Replacements in a minibinder against a phage ribonucleotide reductase-activating protein

The starting design was a helical minibinder of 94 residues, modelled against the anaerobic ribonucleoside-triphosphate reductase-activating protein from Straboviridae. Nothing was measured in a laboratory: every structure and outcome here was computed.

Target sequence: MNFDRIYNMDVVNGKGIRVVLFVTGCNHKCDGCYNKSTWNPRNGKPYTEETENELIRLLSNPHVDGLTLTGGDPFYRTNHPVLLKLLQRVRNELPGKNVWVWTGYTLEALQSDTERCKLLPFIDVLIDGKYEKIYRLRNRFAVRTISD

Starting design: ESLVEKIKRMSVKELEEALEEYKKTKDKESAEFIEKLYKKLSIEEIKELFIKLAKGVRDQEKLREFQEAMREKGFSEDDQYLFAKILRELFIDN

Backbone model:
Amino acid sequence: MNFDRIYNMDVVNGKGIRVVLFVTGCNHKCDGCYNKSTWNPRNGKPYTEETENELIRLLSNPHVDGLTLTGGDPFYRTNHPVLLKLLQRVRNELPGKNVWVWTGYTLEALQSDTERCKLLPFIDVLIDGKYEKIYRLRNRFAVRTISD
Amino acid sequence: ESLVEKIKRMSVKELEEALEEYKKTKDKESAEFIEKLYKKLSIEEIKELFIKLAKGVRDQEKLREFQEAMREKGFSEDDQYLFAKILRELFIDN
Repeated sequence: MNFDRIYNMDVVNGKGIRVVLFVTGCNHKCDGCYNKSTWNPRNGKPYTEETENELIRLLSNPHVDGLTLTGGDPFYRTNHPVLLKLLQRVRNELPGKNVWVWTGYTLEALQSDTERCKLLPFIDVLIDGKYEKIYRLRNRFAVRTISD
Repeated sequence: ESLVEKIKRMSVKELEEALEEYKKTKDKESAEFIEKLYKKLSIEEIKELFIKLAKGVRDQEKLREFQEAMREKGFSEDDQYLFAKILRELFIDN
């Protein structure tokens, strides 16, 4: 997996204060789009153990509310296996941090995919390609006592 | 309207009033931080720091400039995060 950039102290890509990972690689290429830097999975920098350790360090600050995954597509074939490991680590080491994900996939397509569906339990909010509305996935996989 | 323009549009008096309201409605840590800002900075200087941080949205070099400016004034990394929370509450979350 490669990534384009990491934003710390982000205030616009989710609720609260975010650490944002912009991955590269996308199947959902826009017709006529000139800015293609995030579509090619070989663009950007290699995502390494050092990259993941830095993300965990940034997220560990008690004022950071969570992680946002965006850029190309987090569910691109070279991305989602690596991001599953990251999300498992965040859940295990930083259980209070929420996870927001932007994707061109629909929630239905992700739920039907035997590999990509594995990320869904770790995602609190999914902004998918079919809906302009925000999804709250953690609430969909947990028993609720009060409906929204 | 950009976040920078939204902050620039707010007068010094309006910003002071917003900071006082934030101080009254938030937790003890937030109220103590607002007092720390007042001790070290004029309201105009606080406004300029909000503009620096807003310029750091999607520009990590500008974010580092904000962080350096905060450090030069004696503010910790935790103070920088508290400042970002105030920016979000006043200018983004409404």

The binder's sixth helix lay across target residues 8 to 17 and the loop around target His63. Binder Tyr81 hydrogen-bonded to target Asn8 and rested against Met9, Ile17, Asn61, His63 and Val64. Binder Leu63, Gln80 and Ala84 also surrounded target Met9, while binder Lys85 and Arg88 hydrogen-bonded to the target's loops. From the fourth helix, binder Val57 touched target Val12, and binder Arg58 made a backbone hydrogen bond to target Tyr7.

For the first design, with valine in place of binder Leu53, asparagine in place of Lys85 and leucine in place of Arg88, the predicted verdict on binding was unfavorable. The binder sat differently. Asn85 bonded to the backbone of target Asn8 and Met9 instead of to His63, and Val53 grazed target Val11. Leu88, whose side chain cannot hydrogen-bond, gave up the bonds to target Val11 and Gly14 and lay against Met9 and Ile17. The starting design remained the best design so far.

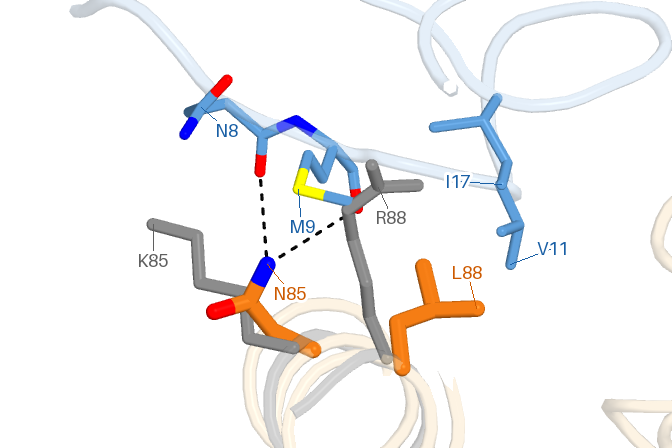
Leu88 and Asn85 (orange) and the old side chains (gray, old binder laid onto the new pose) by target Asn8, Met9, Val11 and Ile17 (blue). In every panel, a dashed line is a polar contact in that particular model; only those that persist from model to model count as bonds in the text.

With lysine in place of Arg58, histidine in place of Tyr81 and arginine in place of Lys85, the binder was predicted to hold far more loosely. Lys58 kept the backbone bond, and Arg85 gained a salt bridge to target Asp65. The smaller His81, however, lost target Asn8, Ile17 and Val64, and the binder's contacts around target Met9 were rearranged. The shorter ring was a plausible cause, though it was not tested alone.

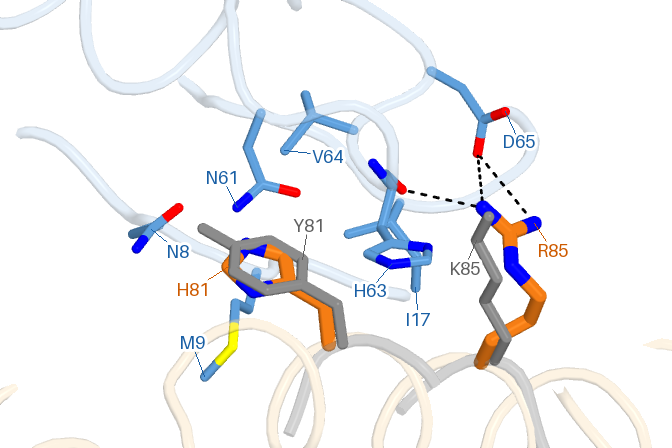
His81 and Arg85 with target Asn8, Met9, Ile17, His63 and Asp65.

Phenylalanine in place of Ala84 brought a steep decline in predicted binding. The model could no longer place the binder reliably. Alanine's methyl group had sat against target Met9, and there was probably no room for a ring.

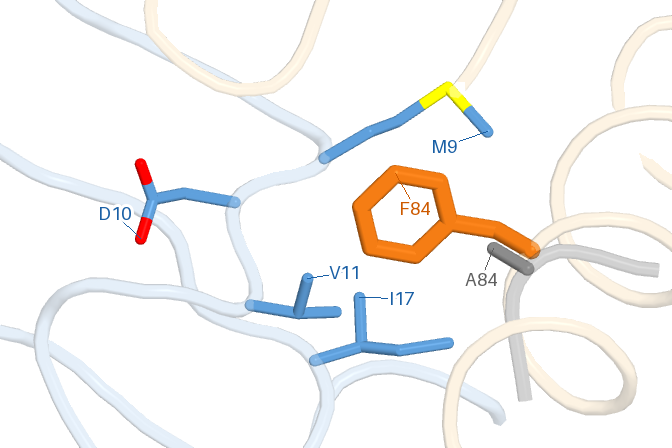
Phenylalanine at 84 near target Met9, Asp10, Val11 and Ile17.

Lysine in place of Arg58, leucine in place of Glu77 and lysine in place of Leu87 pushed predicted binding sharply downward. No dependable arrangement emerged. Glu77 and Leu87 had only brushed target Asn61 and Val11, respectively, so the old contacts did little to explain the loss.

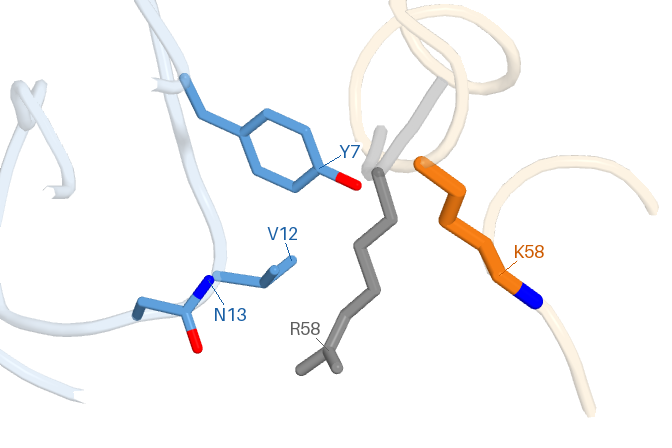
Lysine at 58, laid onto the earlier pose, near target Tyr7, Val12 and Asn13.

The next design had asparagine in place of Gln67 and glutamate in place of Asp78, which hurt predicted binding. Residue 67 still skimmed target Met9 and residue 78 still leaned on target His63, leaving no evident reason.

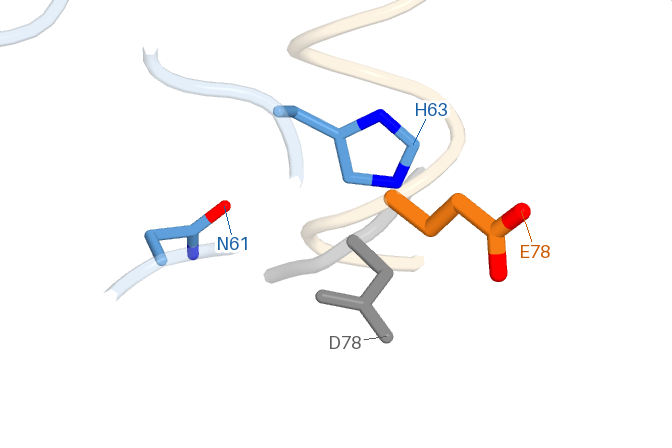
Glutamate at 78 beside target Asn61 and His63.

Threonine in place of Ser30, glutamine in place of Glu77 and arginine in place of Lys85 appeared neutral in the prediction. Residue 30 stayed clear of the target, and residue 77 stayed marginal. Arg85 kept the contact with target Ile17, bonded to the His63 backbone and paired its positive charge with Asp65, without a net gain. The starting design was kept.

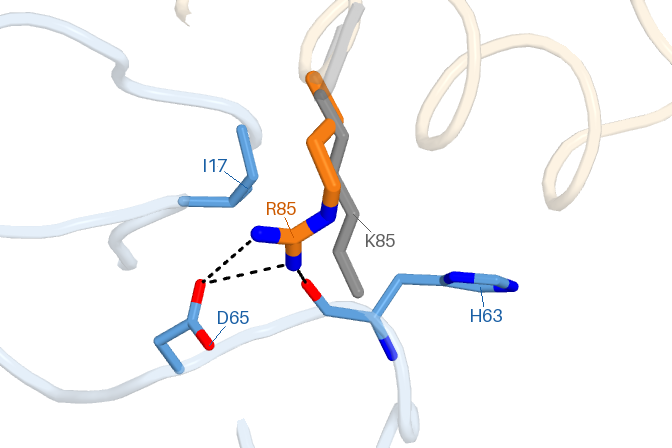
Arginine at 85 with target Ile17, His63 and Asp65.

For tyrosine in place of Arg58, glycine in place of Ala84 and proline in place of Lys85, the computed verdict was strongly unfavorable. The binder's position became uncertain. Glycine and proline both tend to destabilize helices, and side by side they may have disrupted the helix facing target Met9 and Ile17.

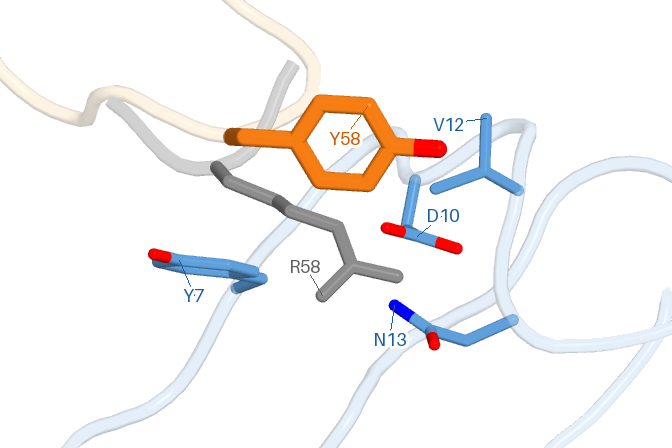
Tyrosine at 58, laid onto the earlier pose, near target Tyr7, Asp10, Val12 and Asn13.

With methionine in place of Tyr81 and aspartate in place of Arg88, the expected hold on the target was looser. Met81 kept some packing but lost the hydrogen bond to target Asn8 and the contacts with Ile17 and Asn61. Asp88, short and unable to donate to backbone carbonyls, lost the bonds to target Val11 and Gly14. New bonds from binder Asp59 and Asp78 apparently did not compensate.

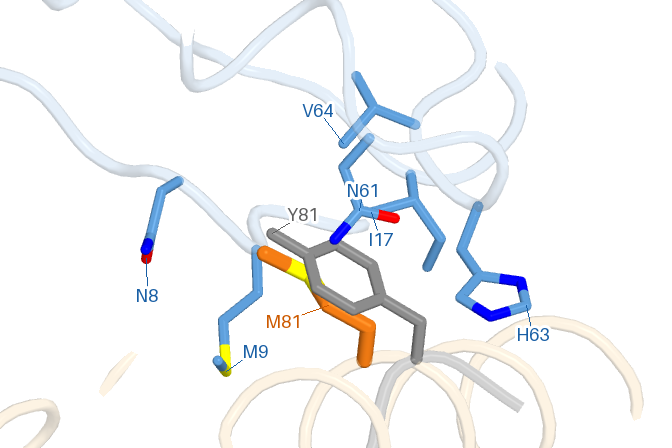
Methionine at 81 among target Asn8, Met9, Ile17, Asn61, His63 and Val64.

Proline in place of Arg58 and arginine in place of Tyr81 produced a large predicted decline. No trustworthy complex was found. Proline could have distorted the backbone bonded to target Tyr7, and arginine would have brought charge to a partly hydrophobic patch.

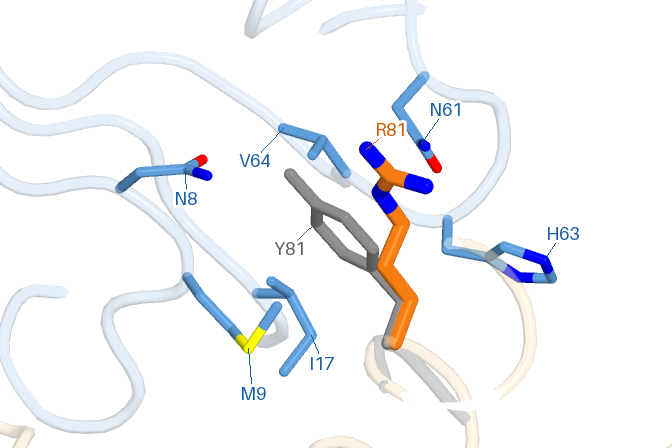
Arginine at 81, laid onto the earlier pose, near target Asn8, Met9, Ile17 and His63.

Glutamine in place of Val57 moved predicted binding upward. Valine had only touched target Val12, whereas the longer glutamine lay along Asp10 and Val11 and hydrogen-bonded to the backbone of Met9 and Val11. Binder Arg88 also gained a bond to target Gly16. The amide seemed to suit the loop's exposed backbone, and this became the best design so far.

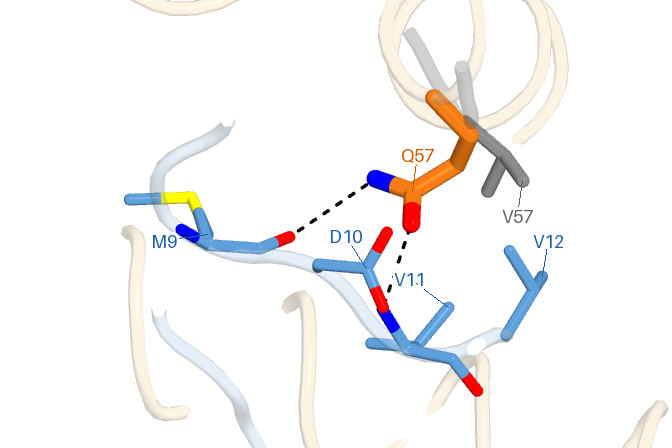
Glutamine at 57 along target Met9, Asp10, Val11 and Val12.

The following design had valine back in place of Gln57 and serine in place of Asp78, and it badly hurt predicted binding. Val57 again met only target Val12, and binder Arg88 lost its bond to target Gly16. Ser78 bonded to target His63, evidently without offsetting those losses.

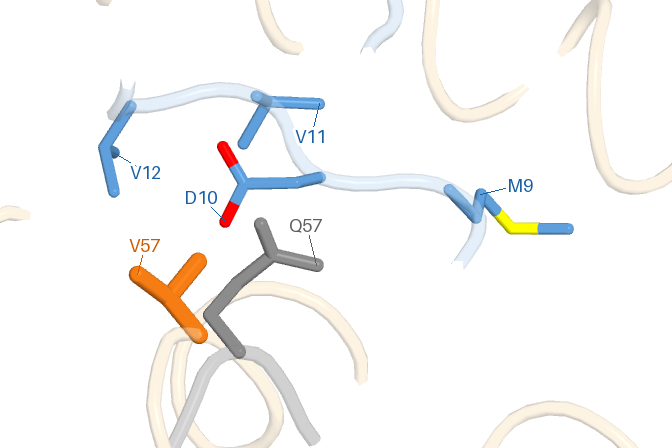
Valine at 57 beside target Met9, Asp10, Val11 and Val12.

Histidine in place of Gln57 appeared to compromise computed binding severely. The ring touched target Val12 but made neither backbone bond. Binder Gln60, Asp78 and Ala84 also lost contacts, suggesting that the stiffer side chain disturbed the wider fit.

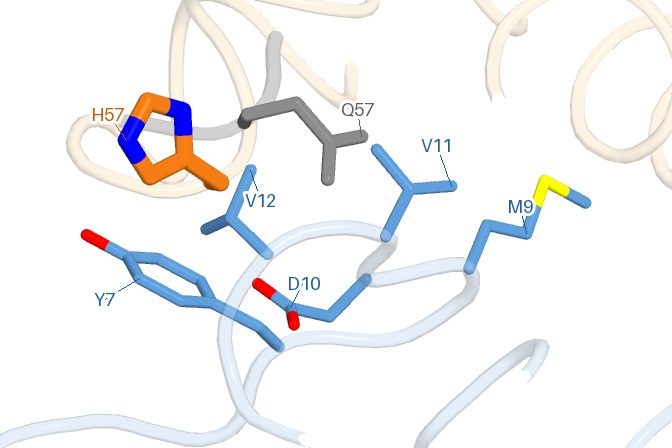
Histidine at 57 near target Tyr7 and residues 9 to 12.

For leucine in place of Tyr81, the predicted verdict was unfavorable. Leucine still met target Met9, Asn61, His63 and Val64, but lost Ile17 and the hydrogen bond to Asn8. Despite new contacts elsewhere, including a salt bridge from binder Glu77 to target Arg57, this single replacement suggested that tyrosine's reach and hydroxyl mattered.

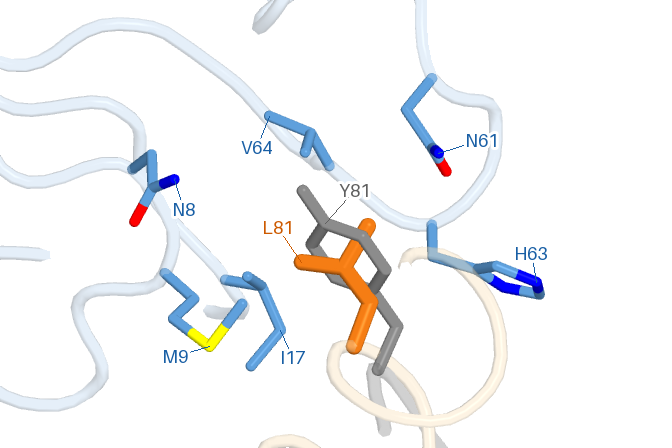
Leucine at 81 among target Asn8, Met9, Ile17, Asn61, His63 and Val64.

With alanine in place of Glu29, methionine in place of Phe66 and arginine in place of Glu77, the modelled hold was looser. Residue 29 lost a faint contact with target His63, while the other two remained peripheral, near target Met9 and Asn61. Such small shifts left the result unexplained.

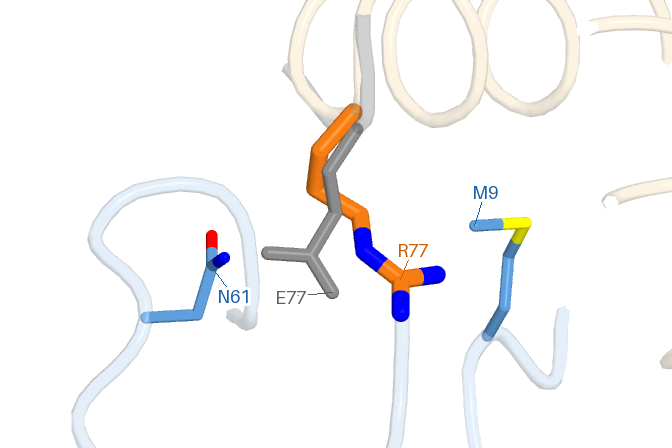
Arginine at 77 near target Met9 and Asn61.

Arginine in place of Leu53, isoleucine in place of Glu77 and glutamate in place of Lys85 gave a large decline in predicted binding. The model settled on no reliable placement. All three original residues had made only light contact in the best design so far, but Glu85 may have been repelled by target Asp65.

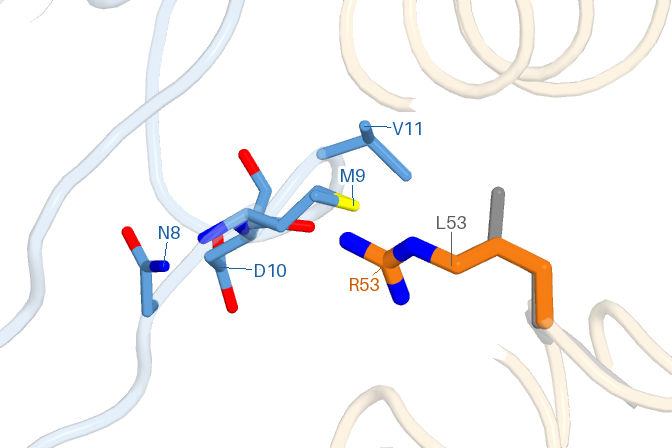
Arginine at 53, laid onto the earlier pose, near target Asn8, Met9, Asp10 and Val11.

Tyrosine in place of Arg58 and lysine in place of Arg88 pushed predicted binding upward. Tyr58 kept the backbone bond to target Tyr7, and Lys88 kept arginine's bonds to the backbone of target Val11, Gly14 and Gly16. Binder Asp78 lost touch with target His63. The contacts did not account for the gain, but both replacements were carried forward in the new best design so far.

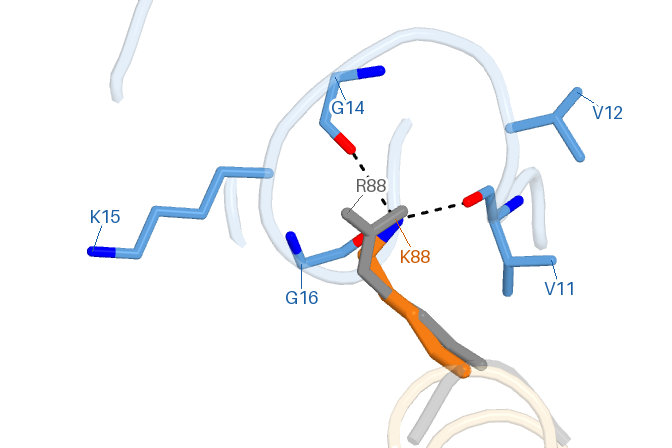
Lysine at 88 with target Val11, Val12, Gly14, Lys15 and Gly16.

The next design had alanine in place of Gln57 and arginine in place of Lys85, which left predicted binding about the same. Ala57 gave up the backbone bonds and touched only target Val12, while Arg85 added its salt bridge to target Asp65. The effects may have cancelled, or glutamine's bonds may have been dispensable here. Neither replacement was kept.

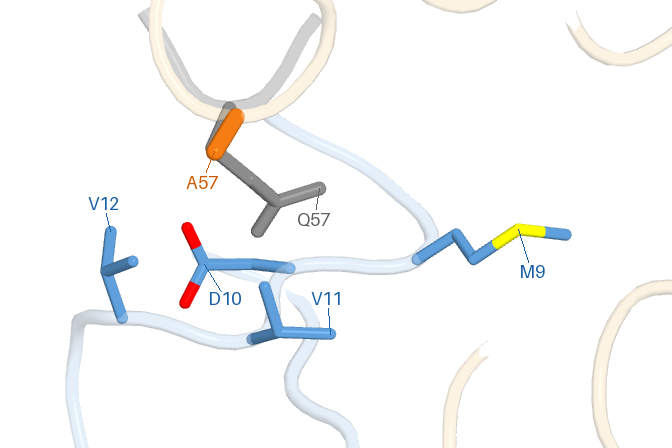
Alanine at 57 beside target Met9, Asp10, Val11 and Val12.

Arginine in place of Lys85, tyrosine in place of Lys88 and valine in place of Ile92 appeared to boost computed binding. Arg85 again paired with target Asp65. Tyr88 lay against target Val11, Lys15 and Gly16, keeping only the backbone bond to Gly16. The shorter Val92 drew back from target Val11 as binder Leu87 closed on it. Aromatic packing may have made up for the lost bonds, though no replacement could be credited alone. All three were kept.

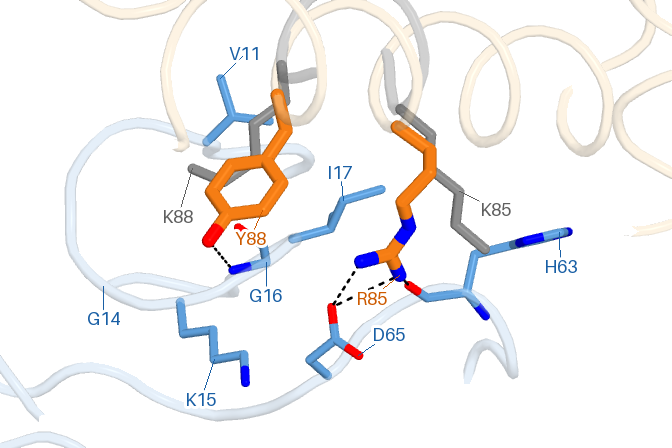
Tyr88 and Arg85 with target Val11, Lys15, Gly16, Ile17, His63 and Asp65.

That design was the best overall, with a confidently modelled interface and far better predicted binding than the start. It differed by Gln57, Tyr58, Arg85, Tyr88 and Val92.

Final design: ESLVEKIKRMSVKELEEALEEYKKTKDKESAEFIEKLYKKLSIEEIKELFIKLAKGQYDQEKLREFQEAMREKGFSEDDQYLFARILYELFVDN

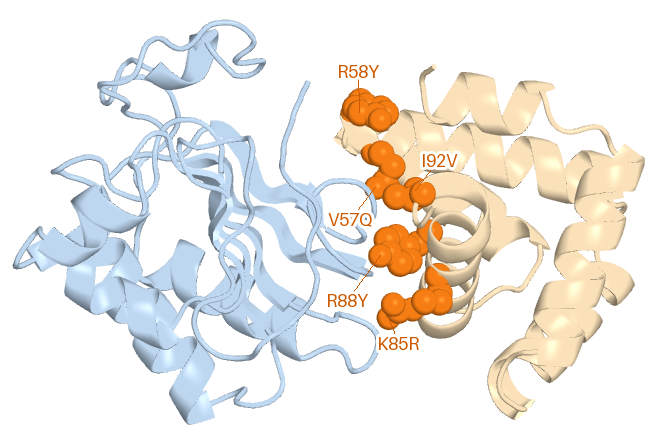
The whole final complex, with the target pale blue, the binder pale orange and changed side chains as orange spheres.

The predictions favored a binder that enclosed target Met9, with tyrosine at binder position 81 spanning target Asn8, Ile17 and the His63 loop, and a small alanine at 84. They favored glutamine at 57 over valine or histidine, although alanine was tolerated alongside Arg85. Position 58 kept a backbone bond to target Tyr7, with tyrosine in the best designs. Position 85 suited a positive side chain near target Ile17, His63 and Asp65, and position 88 a long hydrogen-bond donor against target Val11 to Gly16, charged or aromatic. The clearest things to avoid were bulk at 84, histidine at 57 and loss of Tyr81. Designs with proline at 58 or 85, or acidic residues at 85 or 88, also fared poorly in the predictions, though always alongside other replacements.